Biochemist: The target is a bacterial DUF4258 domain-containing protein, possibly one domain of it: MDIKKLRIAVKKENIEWRKHVFQRMLERNIDRADVKTVIMEGEMIENYEDDKLFPSALFFKVVNIRPLHTVVAFDKKQNKAYIITAYEPNLEMFESDYKTRKKK

The starting nanobody, numbered sequentially: QVQLVESGGGLVQPGGSLRLSCAASRSISSFVDMGWYRQAPGKERESVASHDSDGSTWYADSVKGRFTISRDNAKNTVYLQMNSLKPEDTAVYYCTTRSDDGGERSWGQGTQVTVSS

Structure prediction before any mutation:
């Protein structure tokens, strides 16, 4: 994932917000601003280069004392970000750092 | 955790058709996407087709016009209709999905498709 180009696209508001993700954000009380903050200031903790339609990545940041994850895909030809999902990581799936996946 | 079970693979002649099924242990309406990957011997796994939560589909160029992905939410099942099969389509086909609350992909065990005379 080219993080610099992704962040330029997000800053320019070249973002696709899919209906499914808006429904989950509403249920989870996560704002668009929270998602943008996670992408712009957070850490890329997993990289999914093989994802289609476009490569995607998982970003992490604590925003207003909440640990937040965002999965974002990036179309490098159109410089467009696609928000795939956003959620608070739970400790059944992640270690206490909220960045490391628990193994089974 | 979601369990994915593929079926419908087999041996078929060039030009033939197969329909793959992937049954999920949970409602497929809660997944960000569902799709099919394949892996031929000695090659890396490659994406074949996907169906996202907003109804958009994607196909690899090598299968466009021949393969069709679809889903049946009532049966928690995703299908891959494969027509005009070629020897190059020979691979283990895997169903995959991404949950909307963990970012992780789940994979089925795979089903073998062999296209040969």
């Amino acid at each position: 994932m080219d993080i610099k180009k992704l962040r330029i696209a997000v800053k320019k508001e070249n973002i696709e917000w899919r209906k499914h993700v808006f429904q989950r954000m509403l249920e989870r009380n996560i704002d668009r601003a929270d998602v943008k903050t996670v992408i712009m200031e957070g850490e890329m903790i997993e990289n999914y280069e093989d994802d289609k339609l476009f490569p995607s990545a998982l970003f992490f940041k604590v925003v207003n004392i909440r640990p937040l994850h965002t999965v974002v895909a990036f179309d490098k030809k159109q410089n467009k970000a696609y928000i795939i999902t956003a959620y608070e990581p739970n400790l059944e799936m992640f270690e206490s750092d909220y960045k490391t996946r628990k193994k089974k | 955790q979601v369990q994915l079970v593929e079926s419908g693979g087999g041996l078929v002649q060039p030009g033939g058709s197969l329909r793959l099924s992937c049954a999920a242990s949970r409602s497929i309406s809660s997944f960000v996407d569902m799709g099919w990957y394949r892996q031929a011997p000695g090659k890396e796994r490659e994406s074949v087709a996907s169906h996202d939560s907003d109804g958009s589909t994607w196909y690899a160029d090598s299968v466009k016009g021949r393969f069709t992905i679809s889903r049946d939410n009532a049966k928690n099942t995703v299908y891959l209709q494969m027509n005009s099969l070629k020897p190059e389509d020979t691979a283990v086909y895997y169903c995959t999905t991404r949950s909307d609350d963990g970012g992780e992909r789940s994979w089925g065990q795979g089903t073998q498709v062999t296209v040969s005379s």

Structural biologist: Every structure and outcome here is a computed view of the interface, not a laboratory measurement.

Biochemist: In the binder's CDR3, Glu104 packs against the target's Arg101 and forms a salt bridge with it. Would E104Q tighten or loosen the predicted grip?

Structural biologist: Neither, likely, so the baseline stays. Gln104 keeps the packing and hydrogen-bonds to that arginine, which seems to make the charge dispensable.

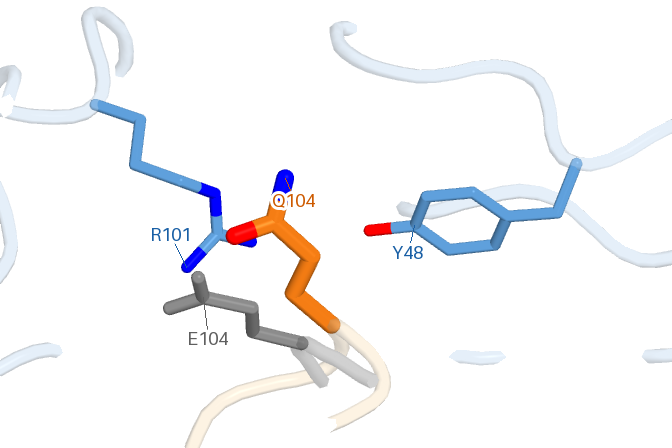
E104Q beside the target's Tyr48 and Arg101, with the old side chain gray, the new one orange and target residues blue. These views use one predicted model apiece and draw its polar contacts as dashes; some don't hold up in repeat predictions, and the text doesn't count them.

Biochemist: The next design combines W58Y, D100S and G103A. In CDR2, Trp58 rests on the target's Leu53. In CDR3, Asp100 contacts the target's His20, Arg24, Arg28 and Thr85, salt-bridging both arginines, while Gly103 grazes its Tyr48, Val71, Tyr87 and Arg101. Is the target predicted to be bound less tightly?

Structural biologist: Yes, far less, and no reliable pose emerges. Losing salt bridges could matter, but no single swap can be blamed.

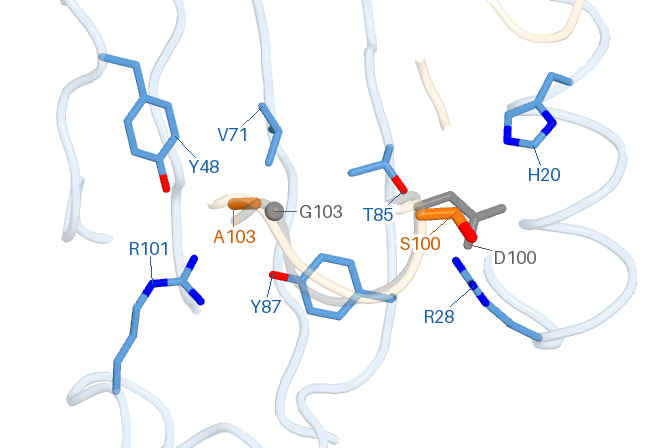
D100S and G103A with the target's His20, Arg28, Thr85 and Tyr87.

Biochemist: Now D100S comes with G102S, at a CDR3 glycine whose backbone hydrogen-bonds to the target's Tyr87 and Arg101. Is predicted affinity left intact?

Structural biologist: It actually increases, and this becomes the baseline. Both serines keep the backbone bonds. Ser100 also hydrogen-bonds to the target's Arg28, and Ser102 packs on its Met93. Elsewhere in the binder, Ser29 bonds to the target's Arg24, Asp101 pairs with Arg28, and Glu104 loses its salt bridge. The neighboring aspartate may be taking over Asp100's role.

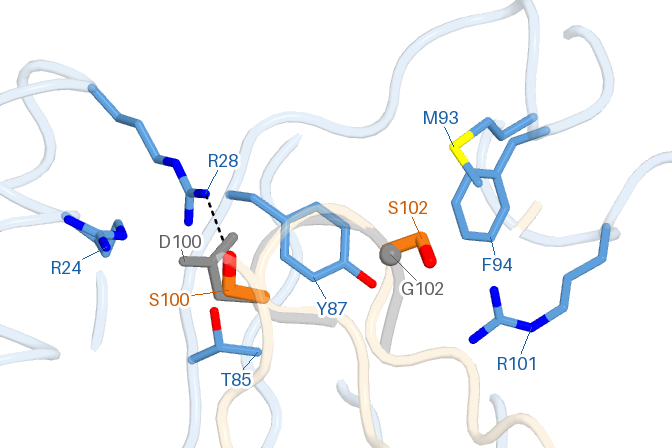
D100S and G102S with the target's Arg28, Thr85, Tyr87 and Met93.

Biochemist: Then come V32S, G103A and E104Q. Val32, in CDR1, packs against the target's His20, Ile84 and Thr85, whereas Gly103 and Glu104 now make only glancing contacts. Where does this design land?

Structural biologist: Above the baseline in the predictions, so all three carry forward. Gln104 packs on the target's Met93 and hydrogen-bonds to its Arg101, and the binder's Trp58 gains contact with Lys52. Ser32 and Ala103 hardly touch the target, and the binder's Ser53 and Ser100 each lose a hydrogen bond. Alanine may steady the loop, but the credit is shared.

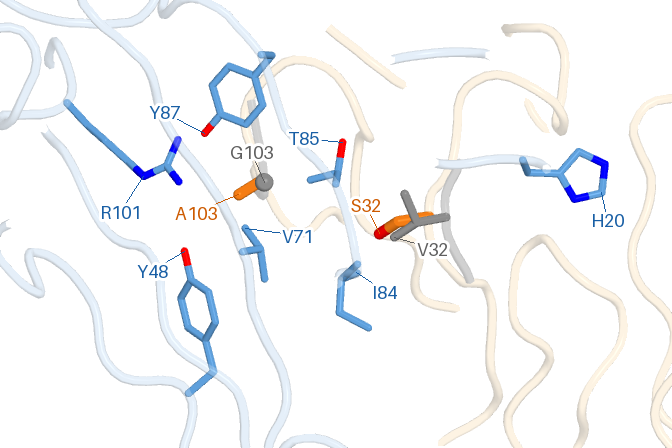
G103A and V32S with the target's His20, Val71, Ile84 and Tyr87.

Biochemist: Trp58 now lies against the target's Lys52 and Leu53. In which direction does W58Y alone push predicted binding?

Structural biologist: Nowhere much, and the baseline keeps tryptophan. Tyrosine loses Leu53 but retains Lys52, so a smaller ring seems adequate. All three swaps of the second design have now proved tolerable in other settings, suggesting that context matters.

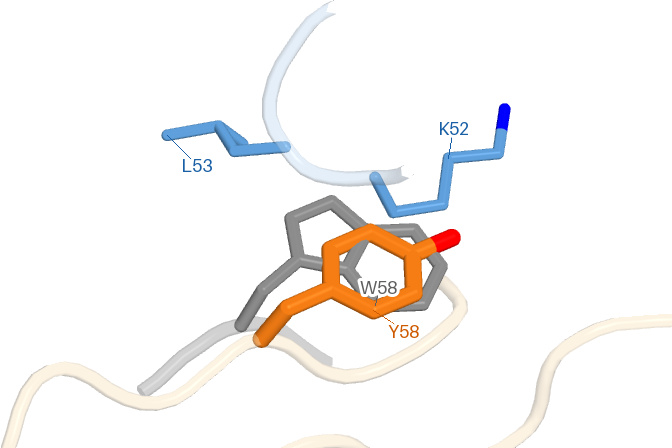
W58Y beside the target's Lys52 and Leu53.

Biochemist: Take S56D with A103K. Ser56, in CDR2, brushes the target's Arg18, and Ala103 skims its Tyr48, Val71, Tyr87 and Arg101. Would they tighten or loosen the modelled grip?

Structural biologist: Loosen it greatly, leaving no dependable pose. A long, positive lysine may fit poorly among those rings and beside an arginine, though the aspartate could contribute.

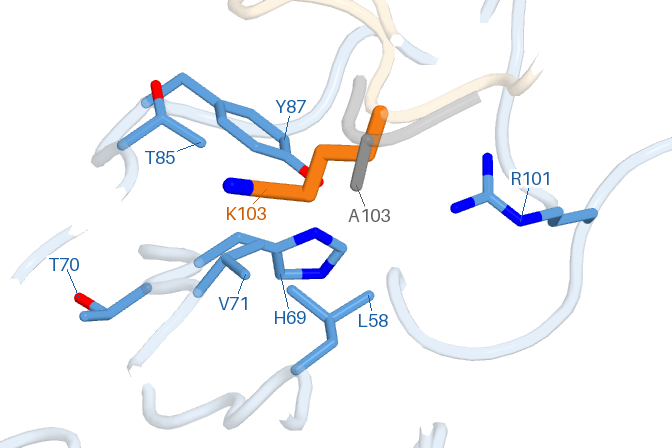
A103K laid onto the earlier design's pose, near the target's Leu58, Val71, Tyr87 and Arg101.

Biochemist: What about S32G with S100R? Ser32 just reaches the target's Ile84, and Ser100's backbone bonds to its Arg28 and Thr85. Should we expect weaker binding?

Structural biologist: Yes, much weaker, with no convincing placement of the binder. The new arginine would bring bulk and like charge toward the target's Arg24 and Arg28, and glycine may also slacken CDR1.

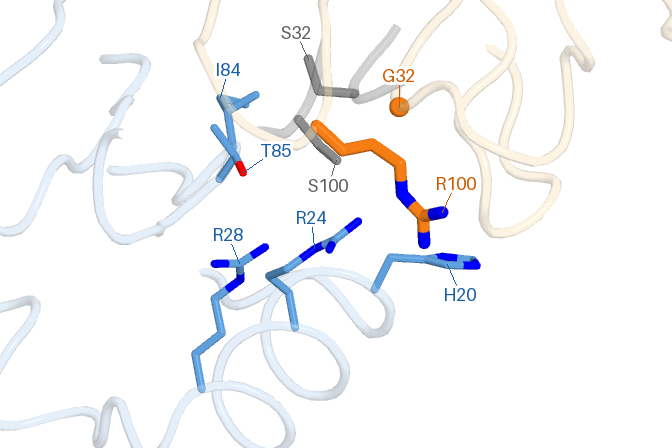
S100R and S32G with the target's Arg24, Arg28, Ile84 and Thr85.

Biochemist: Next are W58K and S102E. Trp58 covers the target's Lys52 and Leu53, while Ser102 has its backbone bonds and the Met93 contact. Does predicted affinity survive?

Structural biologist: No, it drops sharply, and the pose is uncertain. The new lysine would face a target lysine, and the glutamate would put charge beside a methionine. Either could be costly.

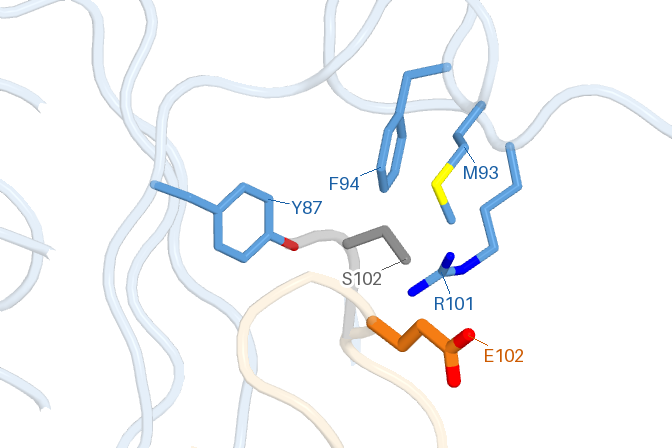
S102E near the target's Tyr87, Met93, Phe94 and Arg101.

Biochemist: In CDR3, Arg98 packs on the target's Tyr48 and salt-bridges its Asp51, and Gln104 touches its Met93 and Arg101. Where do R98S and Q104F land?

Structural biologist: Far below the baseline, the predictions say, without a trustworthy pose. Serine is too short and uncharged to replace arginine, and phenylalanine cannot supply glutamine's hydrogen bond, so both are suspects.

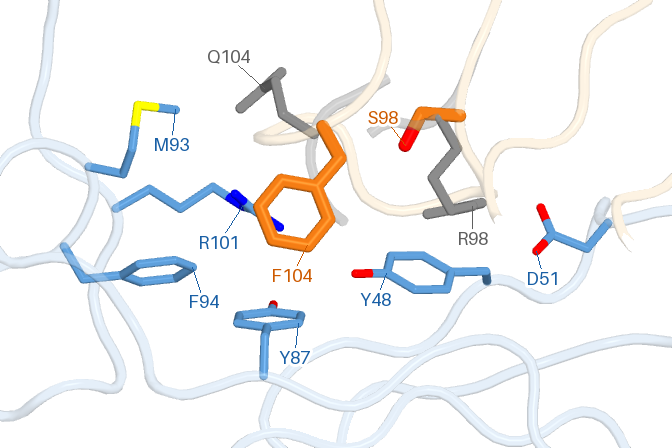
Q104F and R98S laid onto the earlier design's pose, near the target's Tyr48, Asp51, Met93 and Arg101.

Biochemist: R98M changes that same arginine alone. Which way does it push computed binding?

Structural biologist: Steeply downward. Methionine packs on the target's Tyr48 and Val71, but the Asp51 salt bridge is gone and the pose shifts. The binder's Ala103 gains a backbone bond, yet its Asp54 and Asp101 lose their salt bridges and its framework Ser47 leaves the target's Lys52. The arginine's charge pair apparently positions the whole binder, which greasy packing alone cannot do.

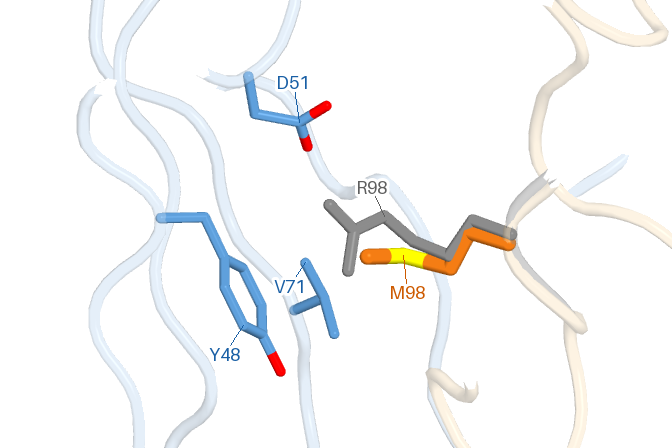
R98M with the target's Tyr48, Asp51 and Val71.

Biochemist: In CDR2, Asp54 salt-bridges the target's Arg18 and hydrogen-bonds to the backbone of its Lys19 and His20. Would D54E, together with S102G at the serine touching Met93, tighten or loosen the predicted hold?

Structural biologist: Loosen it severely, and no pose is credible. Gly102 is compatible with the starting complex, so I lean toward the glutamate as the cause. It keeps the charge, but an extra carbon may spoil the fit against the target's backbone.

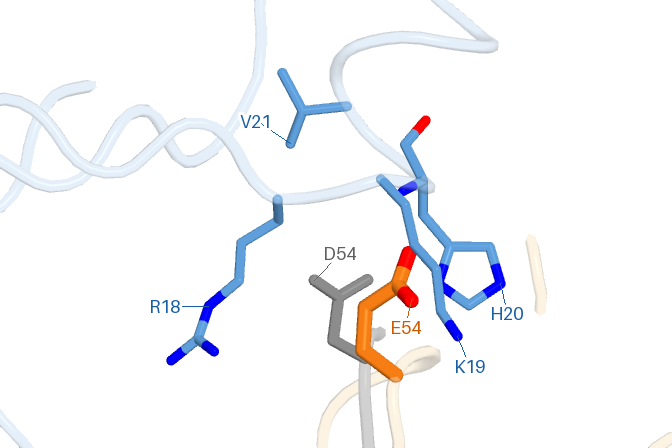
D54E laid onto the earlier design's pose, by the target's Arg18, Lys19 and His20.

Biochemist: The binder's Asp101, in CDR3, pairs with the target's Arg28, and Ser102 lies against its Met93. Is the target expected to be held less tightly after D101N and S102Y?

Structural biologist: Yes, by a wide margin. Asn101 only grazes the target's Arg28 and Tyr87, and the binder's Asp54 loses its bond to His20. Tyr102 keeps the serine's contacts, which points toward the lost charge, although the ring's bulk may share the blame.

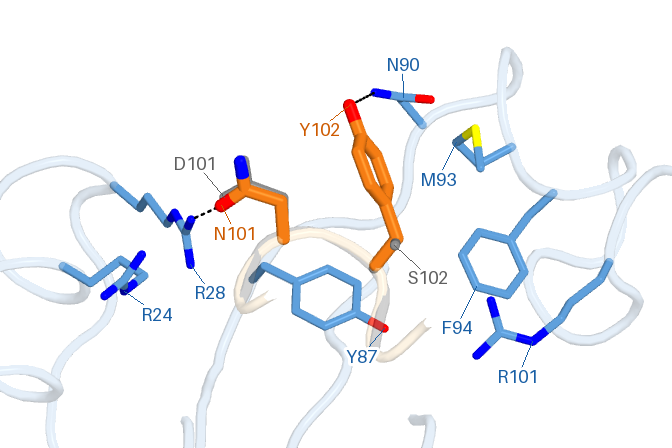
S102Y and D101N with the target's Arg28, Tyr87, Met93 and Arg101.

Biochemist: Consider R98W and A103L, at the arginine paired with the target's Asp51 and the alanine near its Tyr87. Is modelled affinity preserved?

Structural biologist: No, it falls heavily, with no reliable pose. Tryptophan cannot form the salt bridge, and leucine may crowd a spot where glycine and alanine fit.

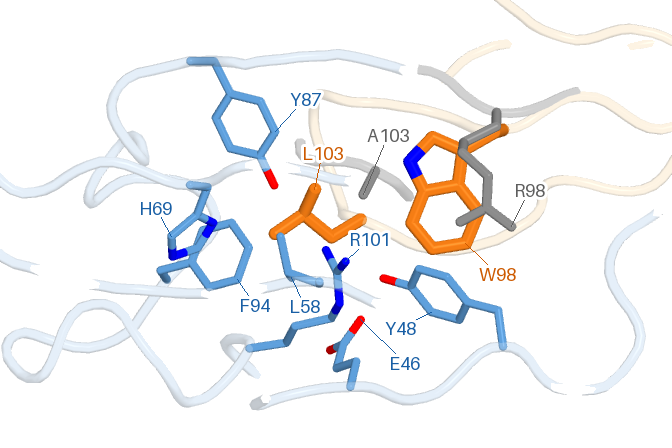
A103L and R98W laid onto the earlier design's pose, near the target's Tyr48, Leu58 and Tyr87.

Biochemist: And A103L with D54Y, replacing the aspartate that engages the target's Arg18 and nearby backbone? Where does that land?

Structural biologist: Far beneath the predicted baseline, and the placement is again unresolved. Tyrosine lacks aspartate's charge and compact shape, but its effect cannot be separated from the leucine's.

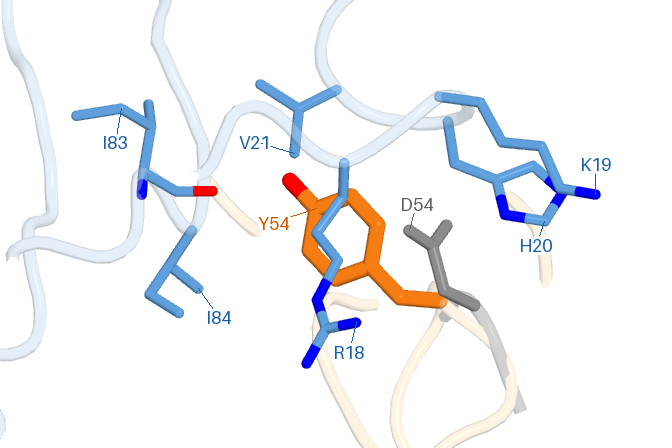
D54Y laid onto the earlier design's pose, by the target's Arg18, Lys19, His20 and Ile84.

Biochemist: D54W changes that aspartate again, and W58D replaces the ring on the target's Lys52 and Leu53. In which direction does predicted binding move?

Structural biologist: Downward, though less drastically. Trp54 packs against and hydrogen-bonds to the target's His20, and Asp58 touches Leu53. The Arg18 pairing at position 54 disappears, as do the binder's Ser53 packing and Asp101 salt bridge. The new contacts seem to compensate only partly.

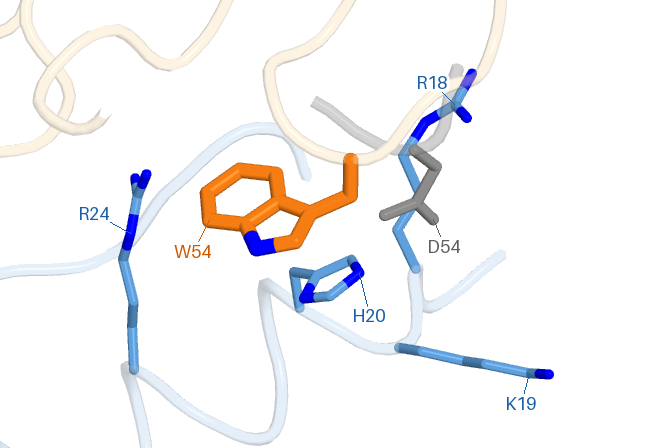
D54W beside the target's Arg18, Lys19, His20 and Arg24.

Biochemist: Asp33, in CDR1, has no consistent contact with the target. Would D33E tighten or loosen the computed grip?

Structural biologist: Tighten it, making this the new baseline. Glu33 has no lasting target contact either, so the contacts leave the gain unexplained.

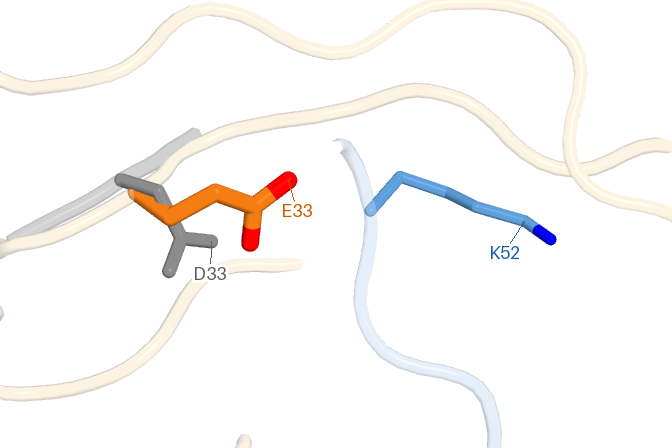
D33E with the target's Lys52.

Biochemist: Now S32K, S100T and S102V. Ser32 is at the edge of the target's Ile84, while Ser100 and Ser102 make backbone bonds to its Arg28, Thr85, Tyr87 and Arg101. Is binding predicted to weaken?

Structural biologist: Yes, greatly, and no pose holds up. Threonine and valine branch close to the backbone and might distort those bonds, while lysine adds charge near an already positive surface.

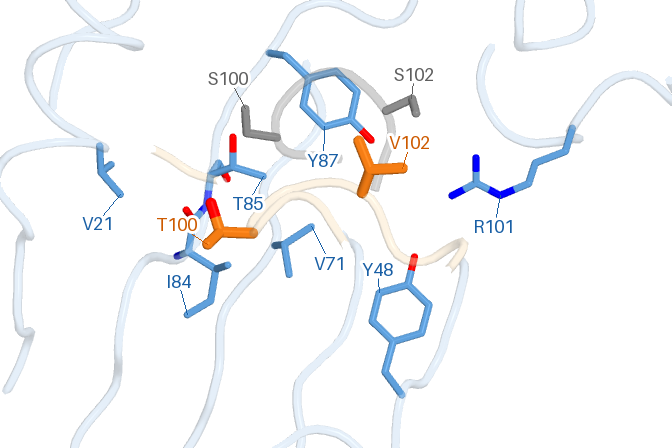
S102V and S100T laid onto the earlier design's pose, near the target's Ile84, Thr85, Tyr87 and Arg101.

Biochemist: Take S29R, R98Y and S100N. Ser29, in CDR1, brushes the target's Arg24, Arg98 holds its Tyr48 and Asp51, and Ser100 bonds to its Arg28 and Thr85. Does expected affinity stay intact?

Structural biologist: No, it plunges, and the pose is undetermined. Losing the Asp51 salt bridge may be enough, though Arg29 could also repel the target's Arg24.

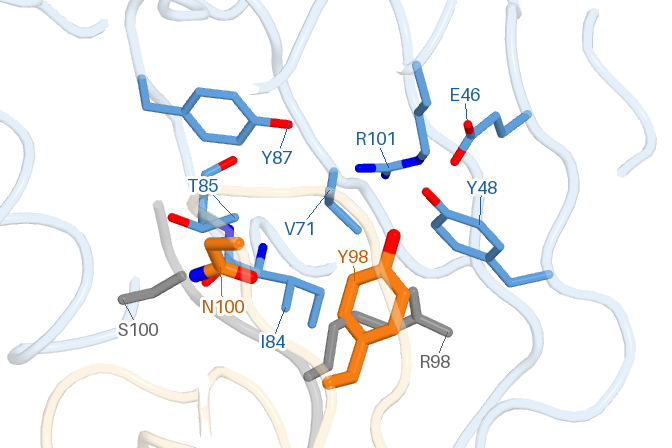
S100N and R98Y laid onto the earlier design's pose, near the target's Tyr48, Thr85 and Tyr87.

Biochemist: R98Y also comes with T57V and D101S. Thr57, in CDR2, makes no regular target contact, and Asp101 now pairs with both the target's Arg24 and Arg28. Where does this design land?

Structural biologist: Far below the baseline in the predictions, with no believable pose. Removing two charged CDR3 anchors is a likelier cause than the valine.

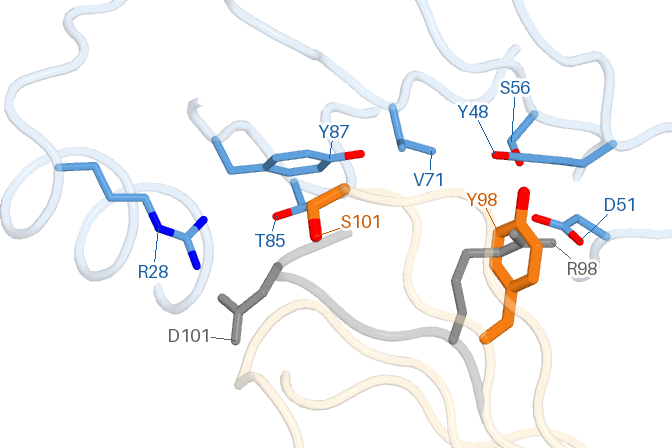
R98Y and D101S laid onto the earlier design's pose, near the target's Arg28, Tyr48 and Asp51.

Biochemist: Which design is best overall?

Structural biologist: The one carrying V32S, D33E, D100S, G102S, G103A and E104Q. It is predicted to bind far better than the start, with a confidently modelled interface: QVQLVESGGGLVQPGGSLRLSCAASRSISSFSEMGWYRQAPGKERESVASHDSDGSTWYADSVKGRFTISRDNAKNTVYLQMNSLKPEDTAVYYCTTRSSDSAQRSWGQGTQVTVSS

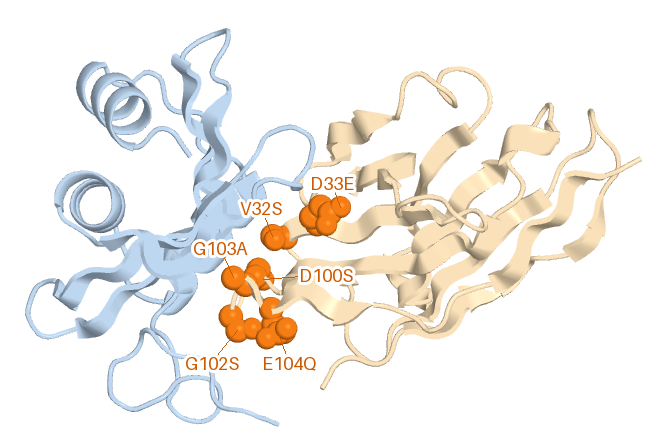
The whole final complex, with the target pale blue, the binder pale orange and side chains that differ from the start as orange spheres.

Biochemist: So what does this target want from a binder?

Structural biologist: The predictions favor well-placed charges. In CDR3, Arg98 and Arg105 pair with the target's Asp51, and Asp101 with its Arg24 and Arg28. In CDR2, Asp52 sits against the target's Arg18, and the short Asp54 bonds to the backbone of its Lys19 and His20.

Around these, the predictions favor serines at binder positions 100 and 102, where the backbone bonds to the target, a small residue at 103, and glutamine at 104 facing the target's Arg101. An aromatic ring at 58 suits the target's Lys52 and Leu53, and glutamate at 33 helps for unclear reasons.

They disfavor replacing the binder's Arg98, the clearest single-swap lesson. On the weaker evidence of combined swaps, they also disfavor changing its Asp54 or Asp101, putting bulk at 103, and aiming positive side chains at the target's arginines and lysines.